# Mutating a nanobody against a TXK-like tyrosine kinase

Target, a TXK-like tyrosine kinase or one domain of it: MTRYVLDNQYTSSMGSRFPVKWSPPEVLHFNKFSNKSDVWSFGMLMWEVFSEGKTPFENRSNLEVVEEVTQGGRLYRPHRASAHIYNIMYRCWHERPHGRPSFSELLQIIRLITEEETDT

Starting nanobody: QVQLVESGGGLVQAGGSLRLSCAASGFTLSDYIMYWYRQAPGKEREWVAAINVRKGTARYADSVKGRFTISRDNAKNTVYLQMNSLKPEDTAVYYCNVFRSSPKPNGKDYWGQGTQVTVSA

A model of the two together, with the target as the first chain:
């Protein structure tokens, strides 16, 4: 069904080279890119940084990741991330794009949290 | 059991002031960052302000900076949004929100029901 919508160059580009593990549900299913899909990918980058470079969804195939993310599965808190840091990246993974923070909000919240952590 | 309740909305003329409250029950607000969002008719929800409830430090969206002030009363488990120099474009339903990263489930958004703010020209 969604194959027809993606059956042109998107299906080609979504093959083995597409960054499935860093992509939100609306990109995976409907090829809907936006600033909010970029916010999701930023959350994945944060997770990698606080996981000291680990691969998201390690040992999962791309198909398994699509199924898990679609069902609401999310990455666990990295041991290097505080609860506040994890809350930021988790909010980037809201199922719906409009539920995700904007980049301007992210900047302000990261500053709020970083000021707290640098005080130690 | 976990609940956020907004209050203090209403109708006010441009240039006026309102003070919104967000009262929490079922959990301790000072363990979290509390967010204010607003949604005008036909528009997407937008972030307004956030507070580290324990420390009382806050950040604001550019559109409200200098006009809105967020504060808290940890003894009452309540956060306030003082809105001054109100403009018609501030008209929206205002929501408070907390994200709790709990082991079960891994994380959960809590939202209040919203309180209407209407600013007439």
């Amino acid at each position: 069904m969604t194959r027809y919508v993606l059956d042109n160059q998107y299906t080609s580009s979504m093959g083995s080279r597409f960054p499935v593990k860093w992509s939100p549900p609306e990109v995976l299913h409907f090829n809907k890119f936006s600033n909010k899909s970029d916010v999701w990918s930023f959350g994945m980058l944060m997770w990698e940084v606080f996981s000291e470079g680990k691969t998201p969804f390690e040992n999962r195939s791309n198909l398994e990741v699509v199924e898990e993310v679609t069902q609401g599965g999310r990455l666990y808190r990295p041991h290097r991330a505080s609860a506040h840091i994890y809350n930021i990246m988790y909010r980037c993974w809201h199922e719906r794009p409009h539920g995700r923070p904007s980049f301007s909000e992210l900047l302000q919240i990261i500053r709020l949290i970083t000021e707290e952590e640098t005080d130690t | 059991q976990v609940q956020l309740v907004e209050s203090g909305g209403g109708l006010v003329q441009a240039g006026g002031s309102l003070r919104l409250s967000c009262a929490a029950s079922g959990f301790t607000l000072s363990d979290y960052i509390m967010y204010w969002y607003r949604q005008a008719p036909g528009k997407e929800r937008e972030w307004v302000a956030a507070i580290n409830v324990r420390k009382g430090t806050a950040r604001y969206a550019d559109s409200v900076k200098g006009r809105f002030t967020i504060s808290r009363d940890n003894a009452k488990n309540t956060v306030y949004l003082q809105m001054n120099s109100l403009k018609p474009e501030d008209t929206a339903v205002y929501y408070c929100n907390v994200f709790r990263s709990s082991p079960k489930p891994n994380g959960k958004d809590y939202w209040g029901q919203g309180t209407q703010v209407t600013v007439s020209a």

Both chains are numbered sequentially, without an antibody numbering scheme. The site is mostly helical. On the target, H84, I109, L112 and I113 offer packing surfaces, flanked by Y86, N87, Y90 and R91 in one helix and the polar E105, Q108, R111, E115 and E116 in another. The nanobody meets them with its three CDR loops and framework residues Y37 and W47.

All structures and outcomes here are computed, and none has been measured. Each step mutates the best nanobody so far, called the reference, and is compared with it.

## Step 1: N106R

In CDR3, N106 only grazes target Y90. The mutation is predicted to be neutral. R106 reaches target G72, but this peripheral contact seems to add little, and the starting design remains the reference.

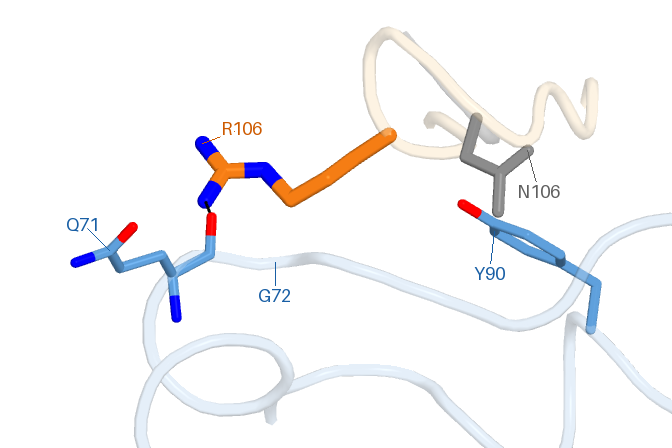
N106R near target Q71, G72 and Y90, with the old binder overlaid on the new pose (old side chain gray, new orange, target blue). Dashes in these pictures mark polar contacts in a single prediction; the text goes by what most predictions agree on, which may be fewer bonds.

## Step 2: N52D + S101L + G107S

N52, in CDR2, rests on target L112 and hydrogen-bonds to E116. In CDR3, S101 contacts target Y86 and hydrogen-bonds to N87, while G107 brushes Y90.

The predicted effect is neutral, so the reference stays. L101 spreads over target Y86, N87 and Y90, and S107 meets Y90, but acidic D52 loses the bond to acidic E116. Gains and losses may cancel.

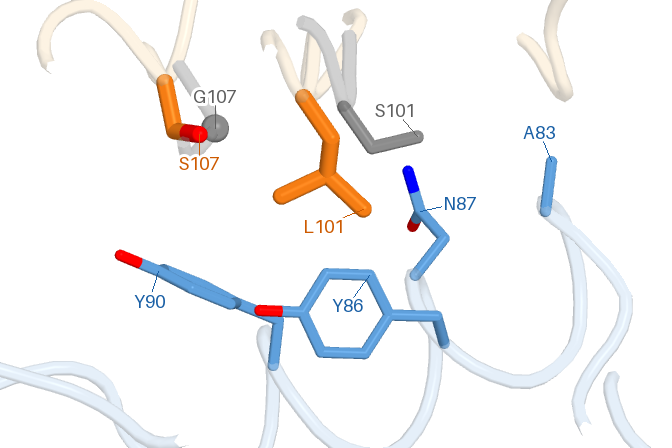
S101L and G107S beside target Y86, N87 and Y90.

## Step 3: I33T + A58Y + N106V

I33, in CDR1, lies against target H84, L112 and I113. A58 in CDR2 and N106 lightly touch target L112 and Y90, respectively.

This combination is predicted to be strongly deleterious and is dropped. No reliable binding arrangement emerges. A smaller, polar threonine may suit the largely hydrophobic patch poorly, but the other mutations could also be responsible.

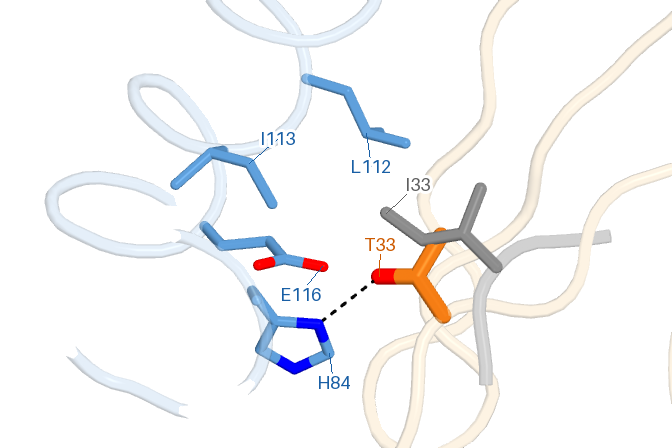
I33T with target H84, L112, I113 and E116.

## Step 4: I33T + T57I + S101Y

I33 covers the patch around target I113, T57 in CDR2 skims L112, and S101 bonds to N87.

The set is predicted to be strongly deleterious and is discarded. I57 gains contact with target L112, and Y101 with R77, A83 and Y86. T33 hydrogen-bonds to H84 but gives up L112 and I113. Both sets containing I33T fare badly, which suggests, without proving, that this hydrophobic contact matters.

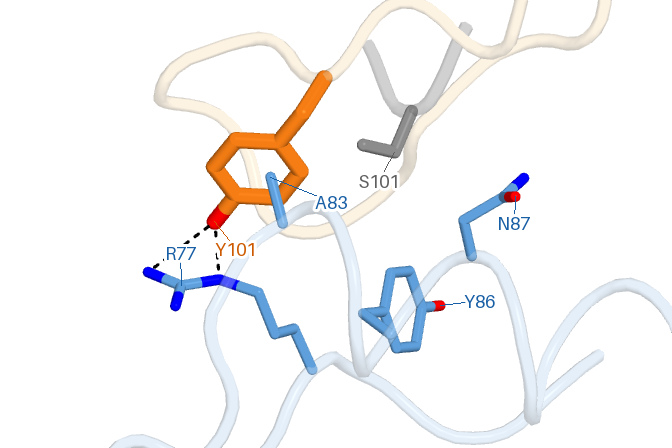
S101Y among target R77, A83, Y86 and N87.

## Step 5: F99N + S101I + N106R

F99, in CDR3, sits against target N87, Y90 and R91. S101 contacts Y86 and N87, and N106 is marginal.

Together the mutations are predicted to be deleterious, leaving the reference unchanged. I101 covers target Y86, N87 and Y90, while R106 makes only glancing contacts. N99 gains a backbone hydrogen bond to N87 but leaves Y90, and that lost packing may be the cost.

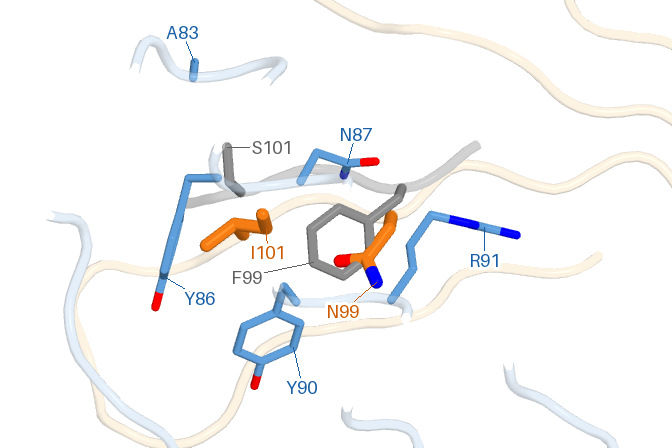
F99N and S101I facing target Y86, N87, Y90 and R91.

## Step 6: R59N + N106V

R59, in CDR2, hydrogen-bonds to target Q108, lies along R111 and L112, and forms a salt bridge with E115, despite the like charge of R111. N106 grazes target Y90.

The pair is predicted to be strongly deleterious and is rejected. V106 meets target Y90, and N59 still bonds to Q108 but loses R111, L112 and E115. Asparagine probably lacks the necessary reach and charge.

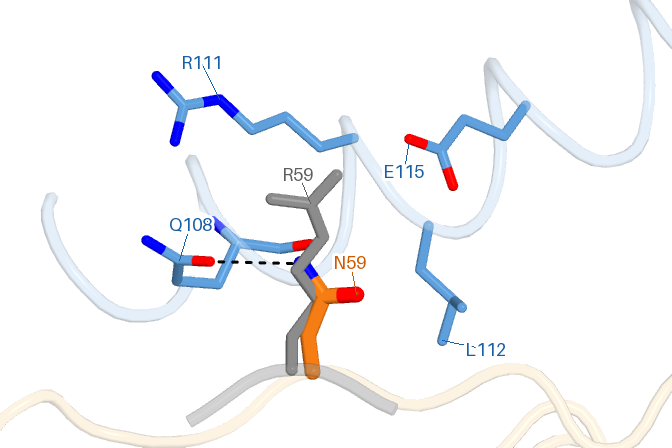
R59N opposite target Q108, R111, L112 and E115.

## Step 7: R59H + F99Y + G107Y

R59 spans target Q108 to E115, F99 contacts N87, Y90 and R91, and G107 lies just beside Y90.

A strongly deleterious effect is predicted, and the reference stands. The complex cannot be modelled with confidence. Losing the arginine is one plausible cause, and crowding by the new tyrosines is another.

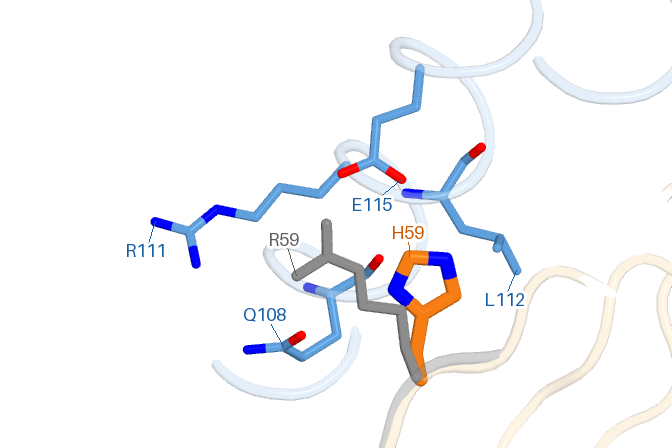
R59H near target Q108, R111, L112 and E115, with the variant overlaid on the earlier pose.

## Step 8: F99L

The aromatic ring of F99 rests on target N87, Y90 and R91. Its replacement is predicted to be beneficial, and this design becomes the reference.

L99 keeps those partners and adds a backbone hydrogen bond to target N87. Elsewhere, binder T57 bonds to target E116, binder P103 forms a backbone-to-backbone bond with target R77, and binder P105 meets target R74. The smaller hydrophobic side chain may let CDR3 settle more closely.

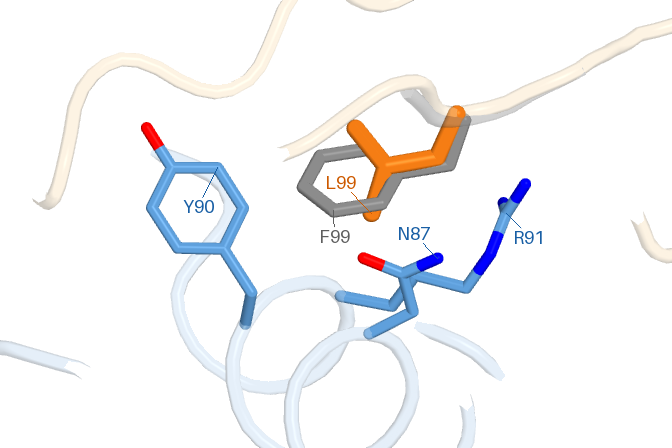
F99L against target N87, Y90 and R91.

## Step 9: L99N + P105N + G107V

L99 contacts target N87, Y90 and R91. P105 lies on the target loop at R74, L75 and Y76, and G107 skims Y90.

The changes are predicted to be neutral overall and are not kept. N99 leaves target Y90 but hydrogen-bonds to R91. N105 retains Y76 and bonds to Y86 through its backbone. V107 covers Y86, N87 and Y90, possibly replacing the packing that leucine supplied.

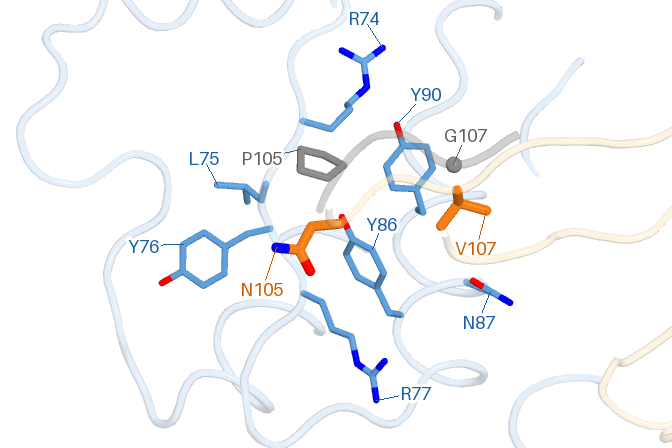
P105N and G107V with target R74, L75, Y76, Y86, N87 and Y90.

## Step 10: I33L + Y35F + N97D

I33 contacts target H84, L112 and I113. Y35, in CDR1, touches target I109 and R91, and both it and N97 in CDR3 hydrogen-bond to R91.

Though chemically modest, the set is predicted to be strongly deleterious and is dropped. D97 forms a salt bridge with target R91, but F35 loses R91 and L33 loses H84. Binder L99 also loses target Y90 and its backbone bond to N87. The new charge pair apparently cannot offset the disturbed fit.

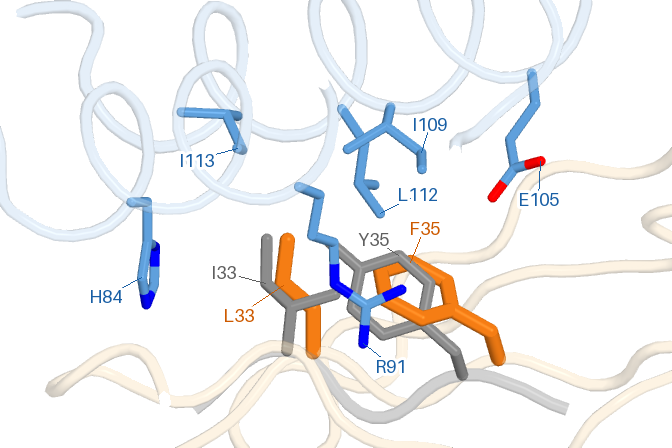
I33L and Y35F with target H84, R91, I109, L112 and I113.

## Step 11: A58K + L99N

A58 hardly reaches target L112, whereas L99 packs against N87, Y90 and R91.

This pair is predicted to be deleterious, so the reference holds. K58 only brushes target L112 and D119. N99 adds a hydrogen bond to N87 but leaves Y90, this time without a valine at binder position 107. Binder K55 and T57 also lose target E116, so either mutation could contribute.

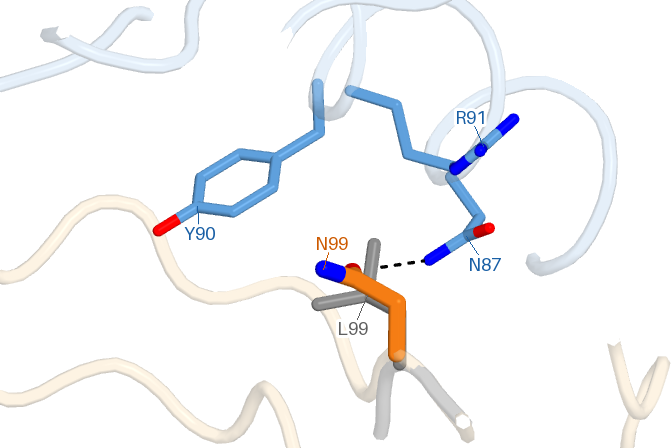
L99N beside target N87, Y90 and R91.

## Step 12: R59F

R59 bonds to target Q108 and E115 while lying across R111 and L112. Alone, this mutation is predicted to be strongly deleterious, and it is discarded.

No dependable model of the complex results. Phenylalanine offers hydrophobic bulk but neither the side-chain hydrogen bond nor the salt bridge. With steps 6 and 7, this suggests that the site needs arginine's combination of length and charge.

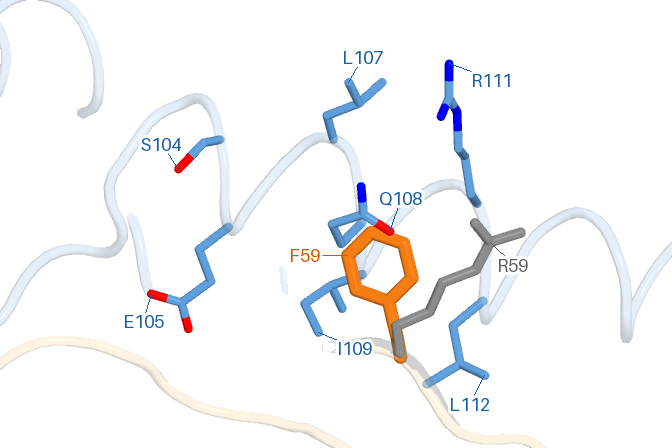
R59F near target Q108, R111 and L112, with the variant overlaid on the earlier pose.

## Step 13: S101I + P105I

S101 touches target Y86 and hydrogen-bonds to N87, while P105 rests on R74, L75 and Y76.

The two mutations are predicted to be beneficial and join F99L in the new reference. I101 packs against target Y86, N87 and Y90. I105 finds no stable partner, and binder P103 loses its bond to target R77. Hydrophobic contact with the tyrosines plausibly explains the gain, although removing proline could also help by freeing the loop.

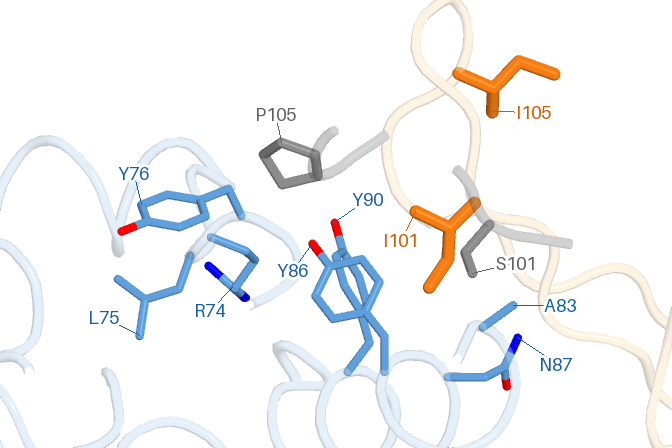
S101I and P105I with target R74, L75, Y76, Y86, N87 and Y90.

## Step 14: N52L + T57R + K104P

N52 and T57 each hydrogen-bond to target E116, and K104 in CDR3 has no lasting target contact.

The combination is predicted to be beneficial and becomes the reference. L52 packs against target H84, L112 and E116. R57 lies along L112, E115 and E116 and forms salt bridges with E116 and D119, complementing this acidic edge. P104 makes no steady contact but may shape the loop, as neighboring I105 now reaches target R74 and Y76. The individual contributions cannot be separated.

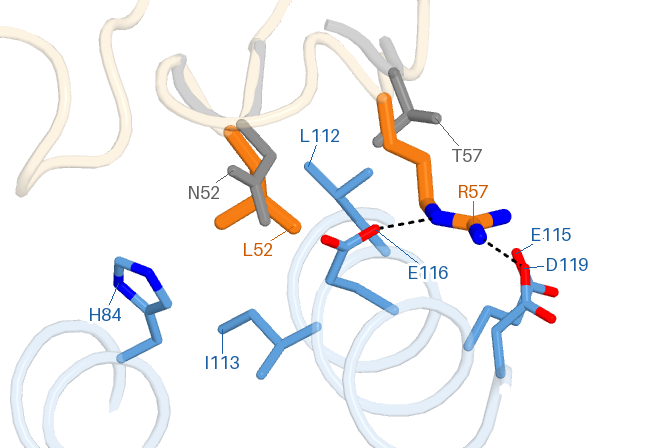
T57R and N52L with target H84, L112, E115, E116 and D119.

## Step 15: L99V + G107S

L99 contacts target N87, Y90 and R91, with a backbone bond to N87. In this reference, the backbone of G107 hydrogen-bonds to target Y90.

These mutations are predicted to be strongly deleterious and are rejected. Both backbone bonds disappear, and binder V99, I101 and S107 all lack steady contact with target Y90. Shorter valine, the added serine side chain, or both may unseat CDR3.

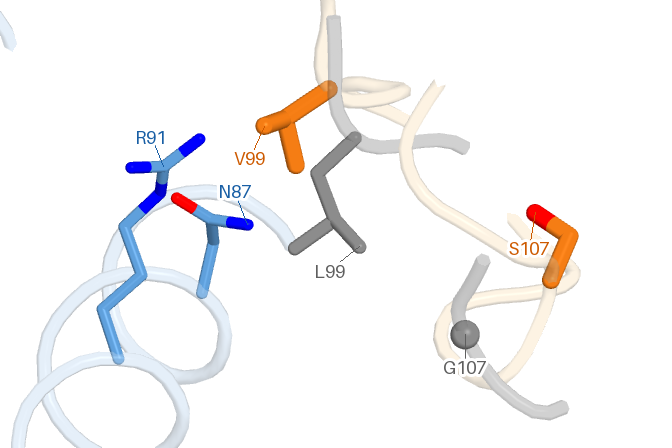
L99V and G107S near target N87 and R91, with the old binder overlaid on the new pose.

## Step 16: D31R + K55E + I101A

D31, in CDR1, grazes target H84. K55, in CDR2, rests on target E116, and I101 covers Y86 and Y90.

The prediction is strongly deleterious, and the reference is retained. R31 remains marginal, E55 loses target contact, and A101 keeps only target Y86. Binder R57 also loses its salt bridge to target E116. Charge repulsion at the acidic edge and reduced tyrosine packing are both plausible causes.

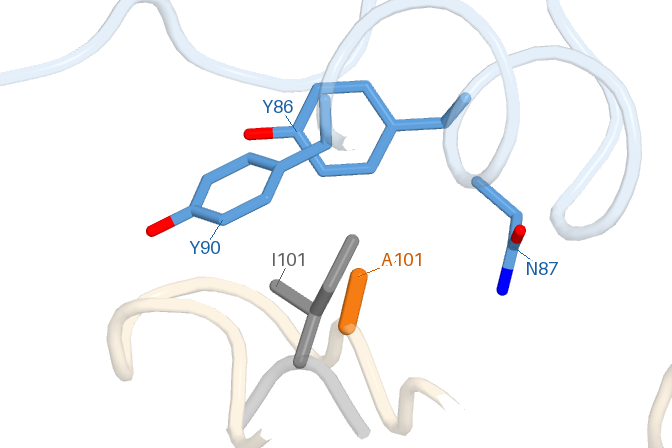
I101A beside target Y86, N87 and Y90.

## Step 17: L99N

L99 again starts against target N87, Y90 and R91. Tested alone, the mutation is predicted to be deleterious, so leucine stays.

N99 hydrogen-bonds to target N87 through both backbone and side chain but loses Y90, and binder I105 leaves target R74 and Y76. Extra polar bonding seems a poor substitute for hydrophobic packing, consistent with possible compensation by V107 in step 9.

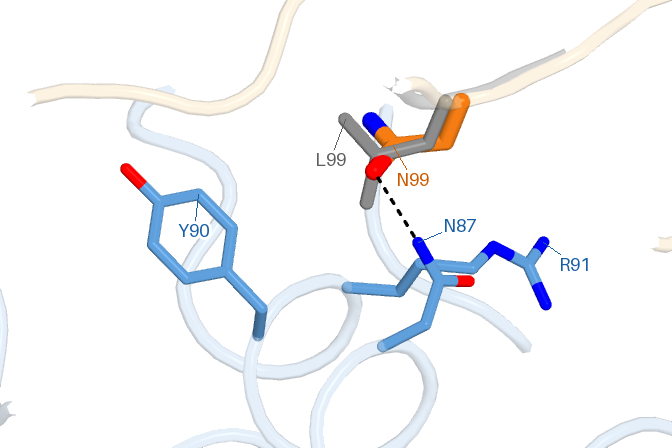
L99N with target N87, Y90 and R91.

## Step 18: I105V

I105 lies against target R74 and Y76. Shortening it is predicted to be neutral, and the reference is unchanged. V105 keeps both partners and adds L75, suggesting that either branched side chain suits this loop.

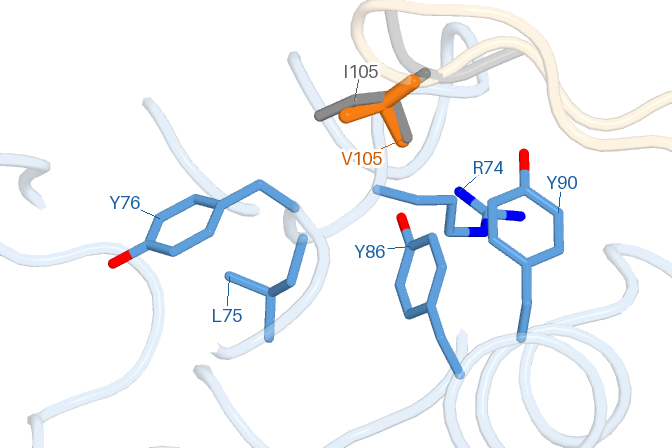
I105V beside target R74, L75 and Y76.

## The final design and the target's preferences

The best design comes from step 14 and carries N52L + T57R + F99L + S101I + K104P + P105I. It is predicted to be a large improvement on the start, with a confidently modelled interface.

Final nanobody: QVQLVESGGGLVQAGGSLRLSCAASGFTLSDYIMYWYRQAPGKEREWVAAILVRKGRARYADSVKGRFTISRDNAKNTVYLQMNSLKPEDTAVYYCNVLRISPPINGKDYWGQGTQVTVSA

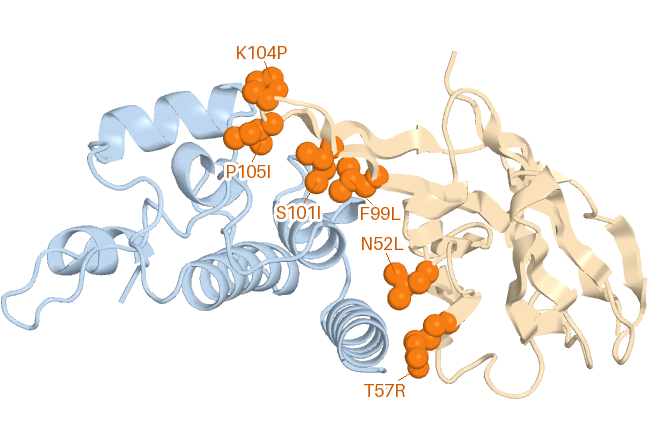
The final complex, with the target pale blue, the binder pale orange and side chains that differ from the start as orange spheres.

The predictions favor aliphatic side chains against target Y86, N87 and Y90: leucine at binder position 99 and, less certainly, isoleucine at 101, with G107 bonding through its backbone. Binder I33 and L52 cover the patch formed by target H84, L112 and I113. Binder Y35, Y37, W47 and N97 supply aromatic packing and hydrogen bonds around target R91, E105 and I109, though none is tested alone.

Along target Q108, E115, E116 and D119, the predictions favor long, positive side chains: above all binder R59, accompanied by R57 and K55. Position 105 accepts isoleucine or valine, and arginine at 106 offers no evident gain.

The clearest changes to avoid are replacing R59 and putting asparagine at 99 without compensating packing. Evidence from combined mutations also argues against threonine at 33, glutamate at 55, valine at 99, alanine at 101 and disturbing the hydrogen bonds to target R91.